The target is small ribosomal subunit protein bS6 from Planctomycetota.

Target sequence: MAERLYECMFLLDSGRYAQDPQGTEKIVQEILERCEAELVVSTPWQEGKLAYEIDGHRKGLHYLTYFKMDASQVTAFARICKLNEVVIRQLLLDHDEKLFSLLTQQVQPPESEESQEEPVAVGAGAEKSSTDDASSTEGDK

Starting nanobody, numbered sequentially from its first residue: DVQLQASGGGSVQAGGSLRLSCVASQNISDFFQMGWYRQVPGSQRERVALIGSSSTRYAGSVEGRFTISRDNAKNSIYLQMNNLKPEDSAVYYCRALYRYSYWGQGTQVTVSS

Backbone model:
């Protein structure tokens, strides 16, 4: 099984998001569903002016996702994103299990009861001493 | 706040059937994915079945024997488990995802040979 752990920062049409936030988020989920991905966490990250115009857009919504997906789907994922009118850009990164667990914990809501549902590795003592470093969009390698 | 209540576990002989239910406190059409996971002591939770807006997906070990389904009117998903094997014994959890995962309390399934 070649399932890998991915982070994807989507740049979405902010006008569509303002009109229909849930519908816009559902488009992201539908992309992931077509790639047989299992979503772990997603959140709007930042909305703002772009450094330059991209495909006629001067603003965008950065939408952060973490998911599990078979590595064979990466090419299809990129193609589906390119063809989707709501997705302006996407940046897909894979992560090892330890880093993935830390990053997803930082994005979880502050609800106390159902904390992290899949303690990843057993080295388990994965320290909860998370920093507040949000993993922003510096994920281009 | 989302609450999920799983039920329907129990003890059966190998070859038997059980149906698990998971009731959500809100409209399940609001979730992007729901699913069933299971865990034996000392192991990680494993995915058993997922249901999205247009698809279902199963672990290879249960395909053909288990069926996940949804009833939006009852805010529920179900797992029909047929031809149960001792290897299926575990605590079963339902999960709902909208931005973050919400987990139900587990329901024990025990299959004796």
């Amino acid at each position: 099984m070649a399932e890998r752990l991915y982070e994807c920062m989507f740049l979405l049409d902010s006008g569509r998001y303002a009109q229909d936030p849930q519908g816009t988020e559902k488009i992201v989920q539908e992309i992931l569903e077509r790639c047989e991905a299992e979503l772990v966490v997603s959140t709007p990250w930042q909305e703002g002016k772009l450094a330059y115009e991209i495909d006629g857009h001067r603003k965008g919504l950065h939408y952060l996702t973490y998911f599990k997906m078979d590595a064979s789907q990466v090419t299809a994922f990129a193609r589906i994103c390119k063809l989707n009118e709501v997705v302006i850009r996407q940046l897909l990164l894979d992560h090892d299990e330890k880093l993935f667990s830390l990053l997803t914990q930082q994005v979880q809501p502050p609800e106390s009861e159902e904390s992290q549902e899949e303690p990843v590795a057993v080295g388990a003592g994965a320290e909860k001493s998370s920093t507040d470093d949000a993993s922003s969009t510096e994920g281009d390698k | 706040d989302v609450q999920l209540q799983a039920s329907g576990g129990g003890s059966v002989q190998a070859g038997g059937s059980l149906r698990l239910s998971c009731v959500a406190s809100q409209n399940i059409s609001d979730f992007f994915q729901m699913g069933w996971y299971r865990q034996v002591p000392g192991s990680q939770r494993e995915r058993v079945a997922l249901i999205g807006s247009s698809s279902t997906r199963y672990a290879g070990s249960v395909e053909g024997r288990f069926t996940i389904s949804r009833d939006n009117a009852k805010n529920s998903i179900y797992l029909q488990m047929n031809n149960l094997k001792p290897e299926d014994s575990a605590v079963y959890y339902c999960r709902a995802l909208y931005r973050y995962s919400y987990w139900g309390q587990g329901t024990q399934v025990t299959v004796s040979s």

Every structure and every change in binding described here comes from a computational model scoring predicted interfaces, not from an experiment.

## Trial 1: S53D/L97E

What happens when two mutations each bring in a negative charge, one at Ser53 in CDR2 and one at Leu97 in CDR3?

Prediction: predicted affinity falls sharply, and the starting design remains the best so far. In that design, Ser53 hydrogen-bonds to the target's Glu33 through both backbone and side chain, while Leu97 rests against the target's Leu39 and Val40. The model settles on no reliable pose for the candidate, so its new contacts can't be read. A likely reason is charge: Asp53 would face an acidic residue, and Glu97 would put a charge against a greasy patch. The pair doesn't show which mutation matters more.

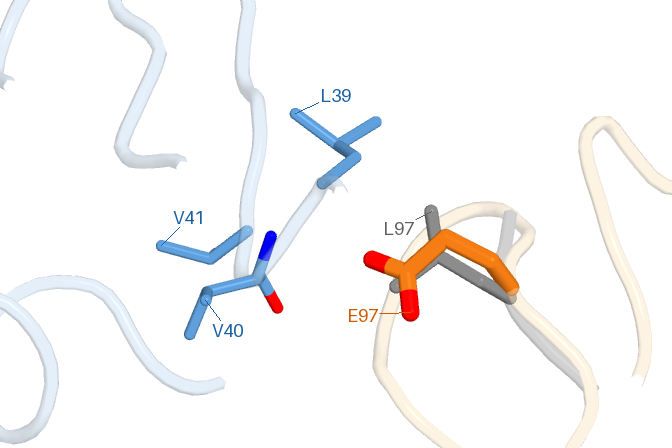
L97E on the earlier design's pose, with the old side chain in gray, the new one in orange and the target's Leu39, Val40 and Val41 in blue. Each close-up shows one of several predicted models, with close polar atoms joined by dashes; the description keeps to bonds found in a majority of the models.

## Trial 2: R57P

Can proline replace Arg57, near the end of CDR2?

Prediction: the candidate is inferior by the score, so Arg57 stays. Arginine's side chain hydrogen-bonds to the backbone of the target's Glu36 and also lies against that residue. Pro57 makes only slight contact with Glu36, and the pose shifts. Proline's side chain has no polar group to form such a bond, which probably explains at least part of the loss.

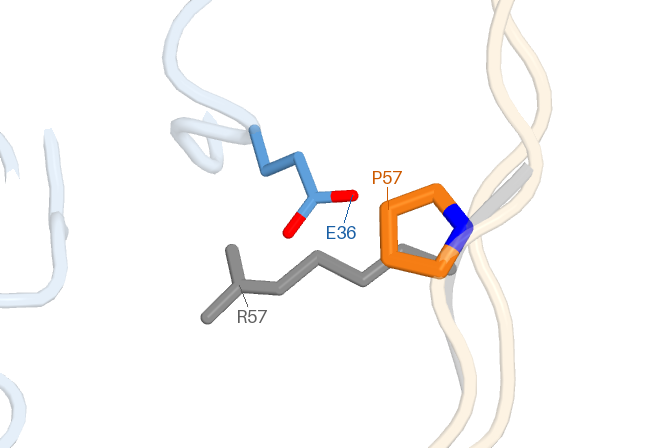
R57P, with the old binder laid onto the new pose and the target's Glu36 drawn.

## Trial 3: Y100G

How much does the side chain of Tyr100, in CDR3, contribute?

Prediction: the candidate is less likely to bind, by the model, and Tyr100 is kept. The tyrosine covers the target's Val41, Val107, Gln108 and Pro109. Gly100 only grazes Val41, Gln108 and Pro109, and loses Val107. The pose also moves, and the binder's Tyr98 gives up its hydrogen bond to the target's Glu25. The simplest inference is that glycine, with no side chain beyond a hydrogen, leaves this surface uncovered.

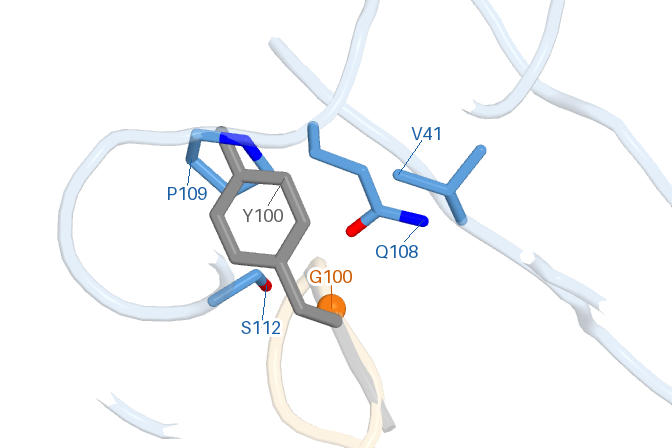
Y100G, with the old binder laid onto the new pose and the target's Val41, Gln108, Pro109 and Ser112 drawn.

## Trial 4: L97V/S101N

Two CDR3 mutations come together here: a slightly smaller greasy residue at 97 and a larger polar one at 101. Do they help?

Prediction: predicted affinity is about unchanged, and neither mutation is carried forward. Val97 still meets the target's Leu39 but no longer Val40. Asn101 gains a side-chain hydrogen bond to the backbone of Val40, where Ser101 has only a faint contact. Meanwhile, the binder's Tyr100 loses its contact with the target's Val107. Gains and losses may offset each other, but the pair can't show what either mutation does alone.

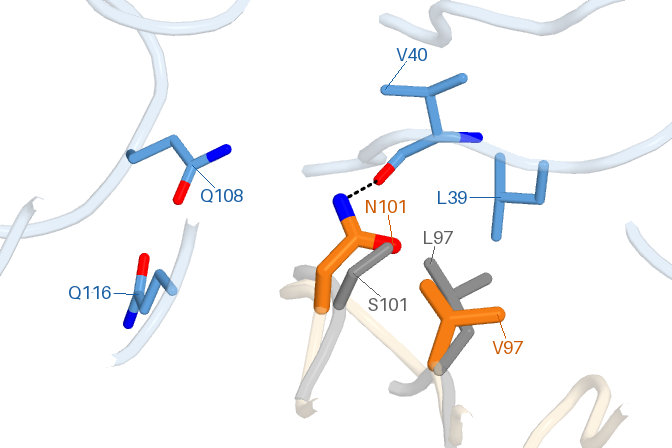
L97V and S101N, with the old binder laid onto the new pose and the target's Leu39, Val40, Gln108 and Gln116 drawn.

## Trial 5: Q33Y

Would an aromatic ring serve better than the amide of Gln33, in CDR1?

Prediction: the candidate is far inferior by the score, so Gln33 stays. Glutamine's side chain hydrogen-bonds to the backbone of two target residues, Ala37 and Leu39. Tyr33 keeps the bond to Leu39 and lies against that residue, but loses the one to Ala37. Elsewhere, the binder's Ser54 drops its backbone hydrogen bond to the target's Glu33. Tyrosine's bulk may fit poorly here, since the added contact with Leu39 doesn't make up for the change.

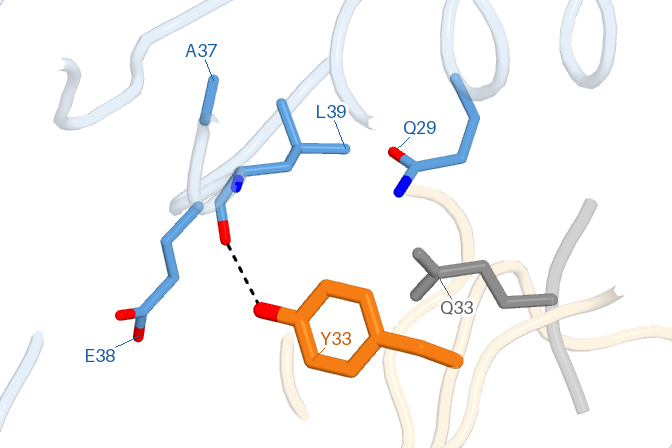
Q33Y, with the target's Gln29, Ala37, Glu38 and Leu39 drawn.

## Trial 6: S101T

Threonine keeps serine's hydroxyl and adds a methyl group. Does that matter at position 101, in CDR3?

Prediction: the candidate is superior by the score and becomes the best design so far, so S101T is carried forward. Ser101 only brushes the target's Val40, whereas Thr101 forms a side-chain hydrogen bond to that residue's backbone. As the pose shifts, the binder's Phe32 reaches the target's Ser42 and Tyr100 reaches Thr43. There are costs too: Arg95 loses its salt bridge with the target's Glu38, and Tyr98 its hydrogen bond to Glu25. The new bond at Val40 is a plausible source of the gain.

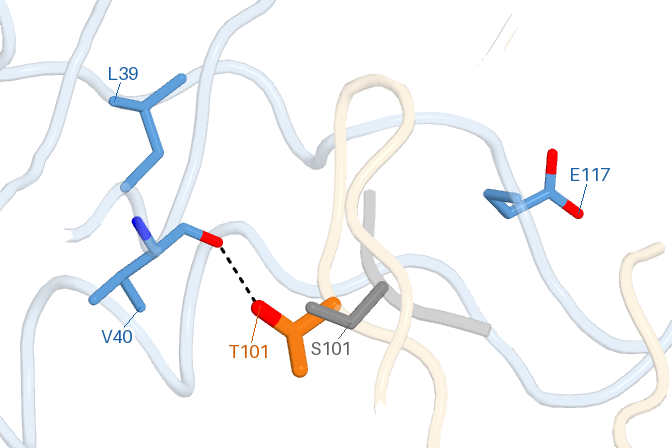
S101T, with the target's Leu39, Val40 and Glu117 drawn.

## Trial 7: Y100R

Can a long, charged side chain do the work of Tyr100?

Prediction: predicted affinity decreases, and Tyr100 stays. In the best design so far, the tyrosine touches the target's Val41, Thr43, Val107, Gln108 and Pro109. Arg100 keeps only Gln108. Arginine's charge probably suits this partly greasy surface less well than an aromatic ring does.

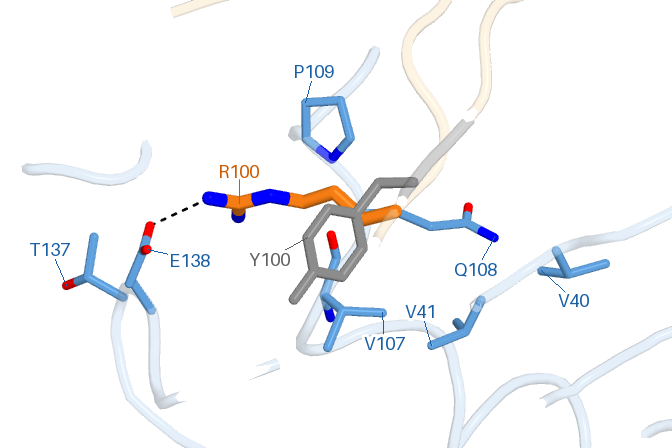
Y100R, with the target's Val40, Val41, Val107, Gln108, Pro109, Thr137 and Glu138 drawn.

## Trial 8: R99Y

What if Arg99, in CDR3, gives up its positive charge for an aromatic ring?

Prediction: the candidate is much less likely to bind, by the model, so Arg99 is kept. The arginine forms a salt bridge with the target's Glu25, pairs backbone to backbone with Ser42, and lies against Ser42, Thr43 and Pro44. No dependable pose emerges for Tyr99, so its contacts remain unknown. One thing is certain from the chemistry: a neutral tyrosine can't replace the salt bridge, and that probably contributes to the drop.

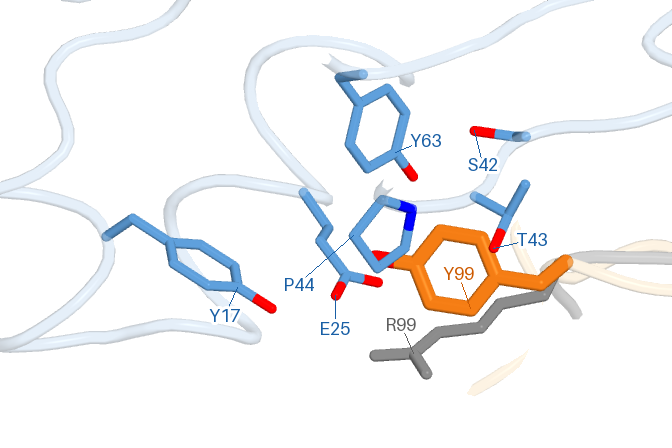
R99Y on the earlier design's pose, with the target's Tyr17, Glu25, Ser42, Thr43, Pro44 and Tyr63 drawn.

## Trial 9: S53G/L97I

Here Ser53 loses its side chain while Leu97 becomes isoleucine, a residue of the same size. Is the interface indifferent?

Prediction: the candidate is inferior by the score, and neither mutation is kept. Gly53 retains the backbone hydrogen bond to the target's Glu33 but not the side-chain one. Ile97 touches Leu39 and Val40, just as leucine does. The binder's Arg95 regains a salt bridge with the target's Glu38, yet Ser55 loses its close contact with Glu33, and Phe32 its contact with Ser42. The missing serine hydroxyl may contribute, though the paired mutations leave that unproven.

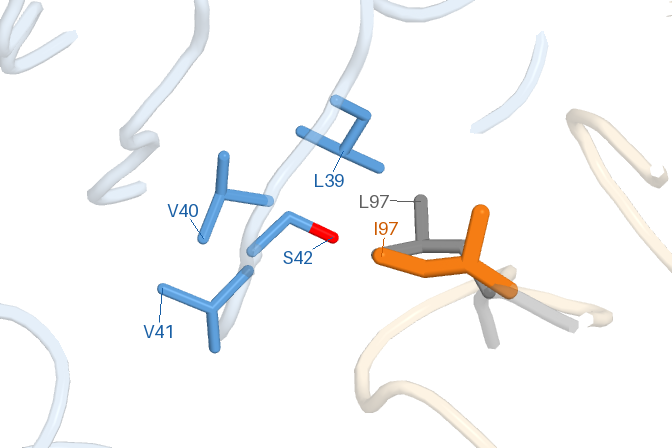
L97I, with the target's Leu39, Val40, Val41 and Ser42 drawn.

## Trial 10: D30F/G52M

Can two larger greasy residues, Phe30 in CDR1 and Met52 in CDR2, add useful contact?

Prediction: predicted affinity is far lower, and both positions keep their original residues. Phe30 has no more than the slight contact with the target's Gln22 that Asp30 already makes. Met52 does gain contact with Glu33. However, the pose shifts, and the binder's Phe32 loses its backbone hydrogen bond to the target's Gln29 and its contact with Ser42. The added bulk may disturb better contacts nearby, but the test doesn't separate the two mutations.

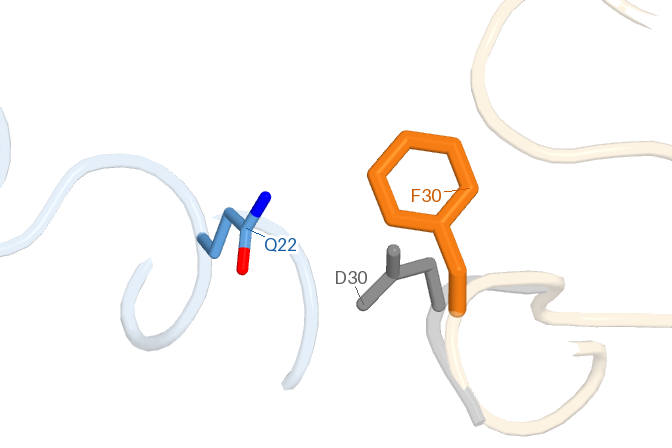
D30F, with the target's Gln22 drawn.

## Trial 11: S54R

The target is acidic around this site. Does a positive charge at position 54, in CDR2, exploit that?

Prediction: the candidate scores about level with the best design so far, which stays as it is. Arg54 forms a salt bridge with the target's Glu30 and keeps the backbone hydrogen bond to Glu33. It gives up the side-chain hydrogen bond that Ser54 makes to Glu33. The shifted pose also brings the binder's Asp1 near the target's Glu111, two like charges. The new attraction is perhaps cancelled by these costs.

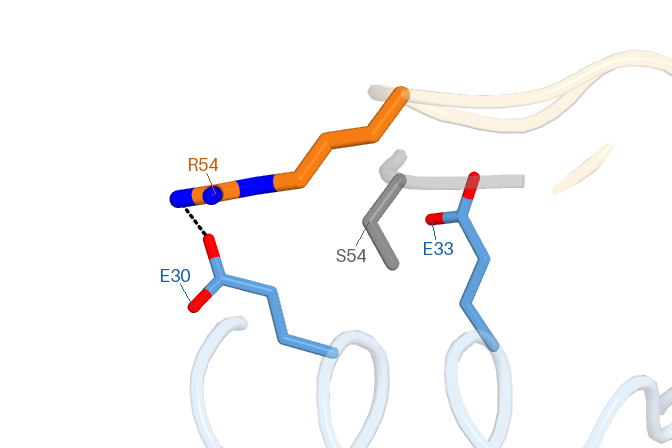
S54R, with the target's Glu30 and Glu33 drawn.

## Trial 12: S54R/R99V

What if the same S54R is combined with a small, greasy valine in place of Arg99?

Prediction: predicted affinity falls steeply, and neither mutation is adopted. The model gives no trustworthy pose, so the contacts of Arg54 and Val99 can't be described. Because S54R alone is close to neutral, suspicion falls on R99V, which removes the charge that pairs with the target's Glu25. An unfavorable interplay between the two remains possible.

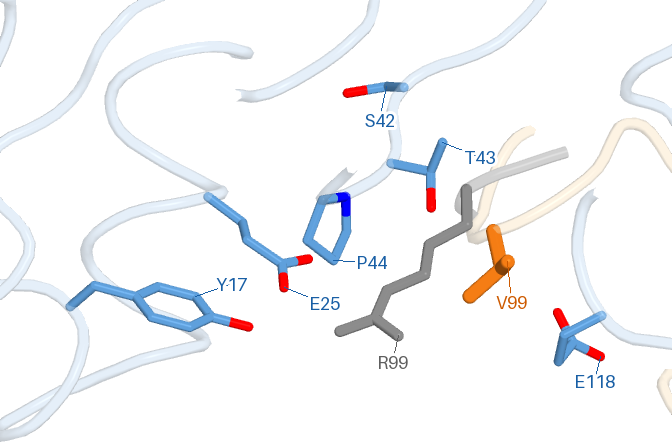
R99V on the earlier design's pose, with the target's Tyr17, Glu25, Ser42, Thr43, Pro44 and Glu118 drawn.

## Trial 13: S53N/R99Y

Does R99Y fare any differently when Ser53 becomes asparagine, a larger polar residue?

Prediction: the candidate is much less likely to bind, by the model, and the best design so far is unchanged. Again the pose is too uncertain to read. R99Y is already strongly unfavorable by itself, so it may account for most of this result. Asn53 clearly brings no rescue, but its own effect stays hidden.

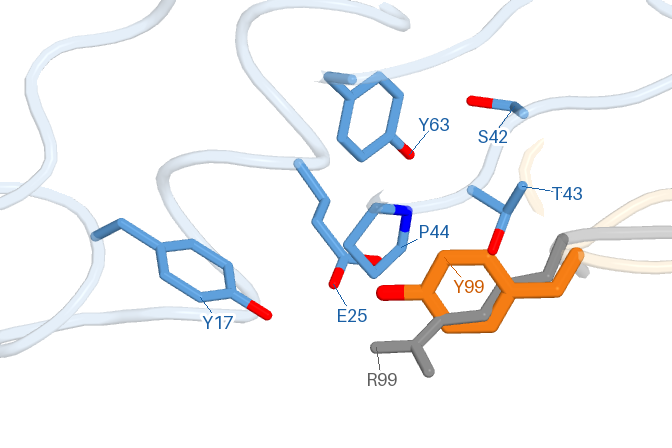
R99Y on the earlier design's pose, with the target's Tyr17, Glu25, Ser42, Thr43, Pro44 and Tyr63 drawn.

## Trial 14: F32H/Q33N

Can CDR1 accept a more polar ring at position 32 together with a shorter amide at 33?

Prediction: the candidate is far inferior by the score, so Phe32 and Gln33 stay. Phe32 lies against the target's Glu25, Gln29, Leu39 and Ser42, and its backbone hydrogen-bonds to Gln29. Gln33 holds the backbone of Ala37 and Leu39. With no firm pose for the candidate, the fate of these contacts is unclear. Asparagine's shorter side chain may not reach as glutamine's does, but the share of each mutation is unknown.

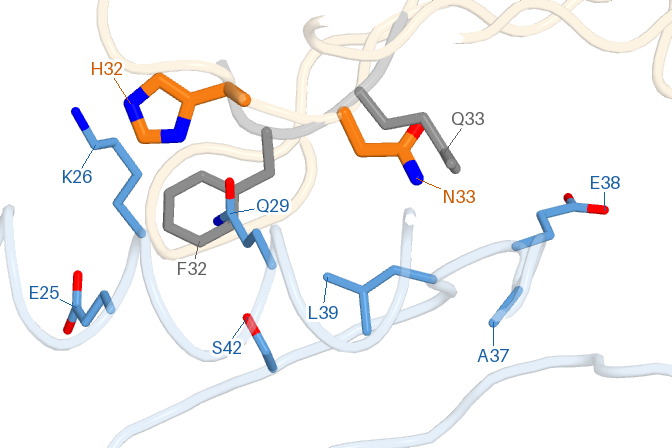
F32H and Q33N, with the target's Glu25, Lys26, Gln29, Ala37, Glu38, Leu39 and Ser42 drawn.

## Trial 15: L50M/L97Q

This candidate swaps one greasy residue for another at position 50, in CDR2, and puts a polar amide at 97. How does it compare?

Prediction: predicted affinity rises, and the candidate becomes the best design so far, with L50M and L97Q joining S101T. Met50 touches the target's Glu38, as leucine does. Gln97 stays against Leu39 but leaves Val40. Around them, the binder's Arg95 regains its salt bridge with the target's Glu38, while Phe32 trades Glu25 and Ser42 for Glu33. The restored salt bridge may help, but the contacts don't reveal which mutation deserves credit.

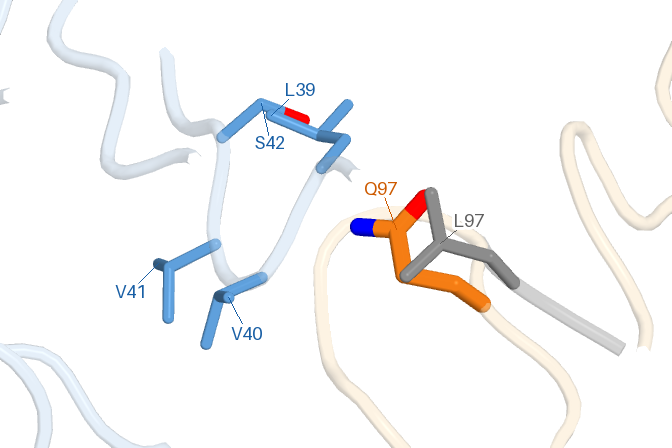
L97Q, with the target's Leu39, Val40, Val41 and Ser42 drawn.

## Trial 16: F32Q/R95K

Can Phe32 become polar while Arg95, in CDR3, becomes the other common positive residue?

Prediction: predicted affinity is much lower, and both mutations are left out. Lys95 keeps the salt bridge with the target's Glu38 and the hydrogen bond to the backbone of Leu39, but loses arginine's broader contact with Glu38. Gln32 still touches Gln29 and Leu39 and gains a hydrogen bond to Ser42, yet it no longer meets Glu33. Losing the aromatic ring may hurt, though this pair can't prove it.

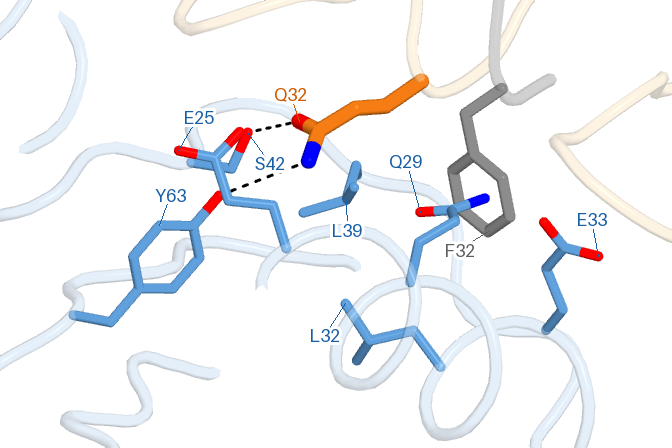
F32Q, with the target's Glu25, Gln29, Leu32, Glu33, Leu39, Ser42 and Tyr63 drawn.

## Trial 17: T101Y

Thr101 is small. Is there room for a tyrosine?

Prediction: the candidate is far inferior by the score, and Thr101 stays. Tyr101 touches the target's Val40 and Ser136 but loses threonine's hydrogen bond to the backbone of Val40. The binder's Gln97 picks up a bond to that same backbone, without rescuing the score. Tyrosine is probably too bulky for this spot.

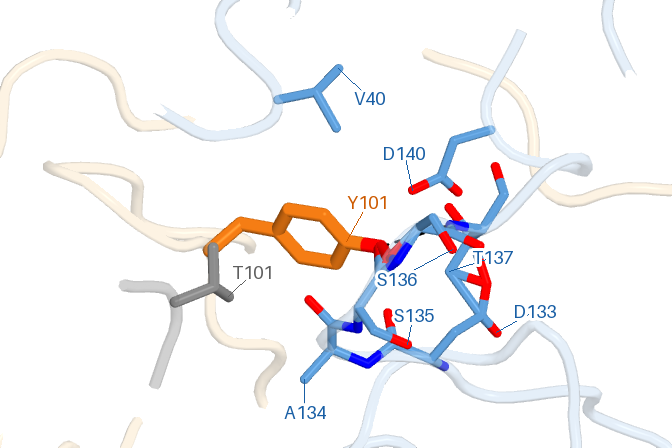
T101Y, with the target's Val40, Asp133, Ala134, Ser135, Ser136, Thr137 and Asp140 drawn.

## Trial 18: S55G

What does the small side chain of Ser55, in CDR2, add?

Prediction: the candidate is much less likely to bind, by the model, and Ser55 is kept. Serine hydrogen-bonds to the target's Glu33 through backbone and side chain and also rests against it. Gly55 has no lasting contact with the target. Other binder residues gain hydrogen bonds, including Gln33 to Glu33, but they don't compensate. Glycine lacks the hydroxyl, and the backbone bond disappears as well.

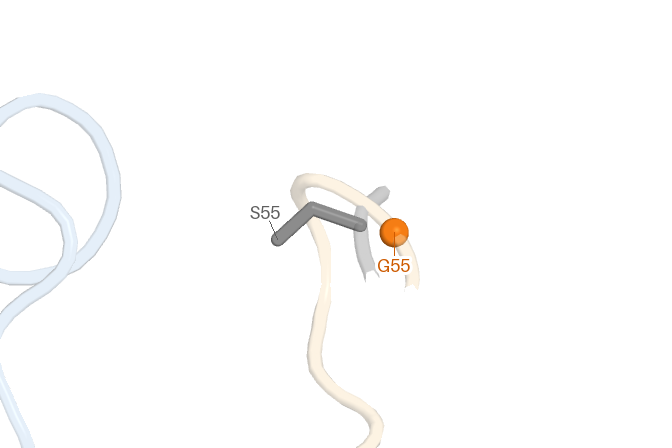
S55G, with the old binder laid onto the new pose and no target residue close enough to be drawn.

## The best design overall

The best design overall is the candidate from trial 15, which carries L50M, L97Q and S101T. By the score it is far superior to the starting design, and the model is confident in its interface.

Final sequence: DVQLQASGGGSVQAGGSLRLSCVASQNISDFFQMGWYRQVPGSQRERVAMIGSSSTRYAGSVEGRFTISRDNAKNSIYLQMNNLKPEDSAVYYCRAQYRYTYWGQGTQVTVSS

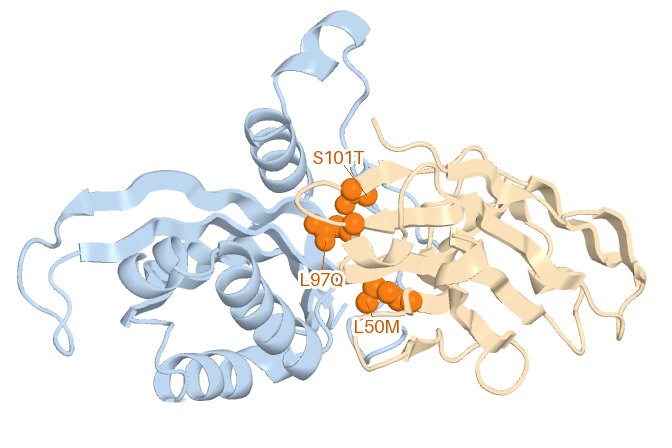
The whole final complex, with the target in pale blue, the binder in pale orange and the side chains that differ from the start as orange spheres.

## What this target wants from a binder

The predictions favor a binder that answers the target's acidic residues with positive charge and small hydroxyls. Arg99 looks central, facing Glu25: every candidate that replaces it drops sharply, although only R99Y is tested alone. Arg95 pairs with Glu38, and the one test of lysine there is clouded by F32Q. In CDR2, Ser53, Ser54 and Ser55 gather around Glu33. Ser55 has the clearest support, position 54 tolerates arginine, and position 53 is never tested alone.

The predictions also favor side chains that hydrogen-bond to the target's exposed backbone: Gln33 to Ala37 and Leu39, Arg57 to Glu36, and Thr101 to Val40. Position 101 wants something small and polar, with threonine the best supported. Position 100 wants an aromatic residue against Val41, Gln108 and Pro109. Phe32 appears to suit its place too, though it is changed only alongside other residues. Position 97 is less settled: glutamine appears in the best design, but always beside L50M.

What to avoid, on this evidence, is losing the positive charge at 99, emptying positions 55 or 100, placing proline at 57, or forcing tyrosine into 33 or 101. Acidic residues facing Glu33 look risky as well, though that rests on one paired test.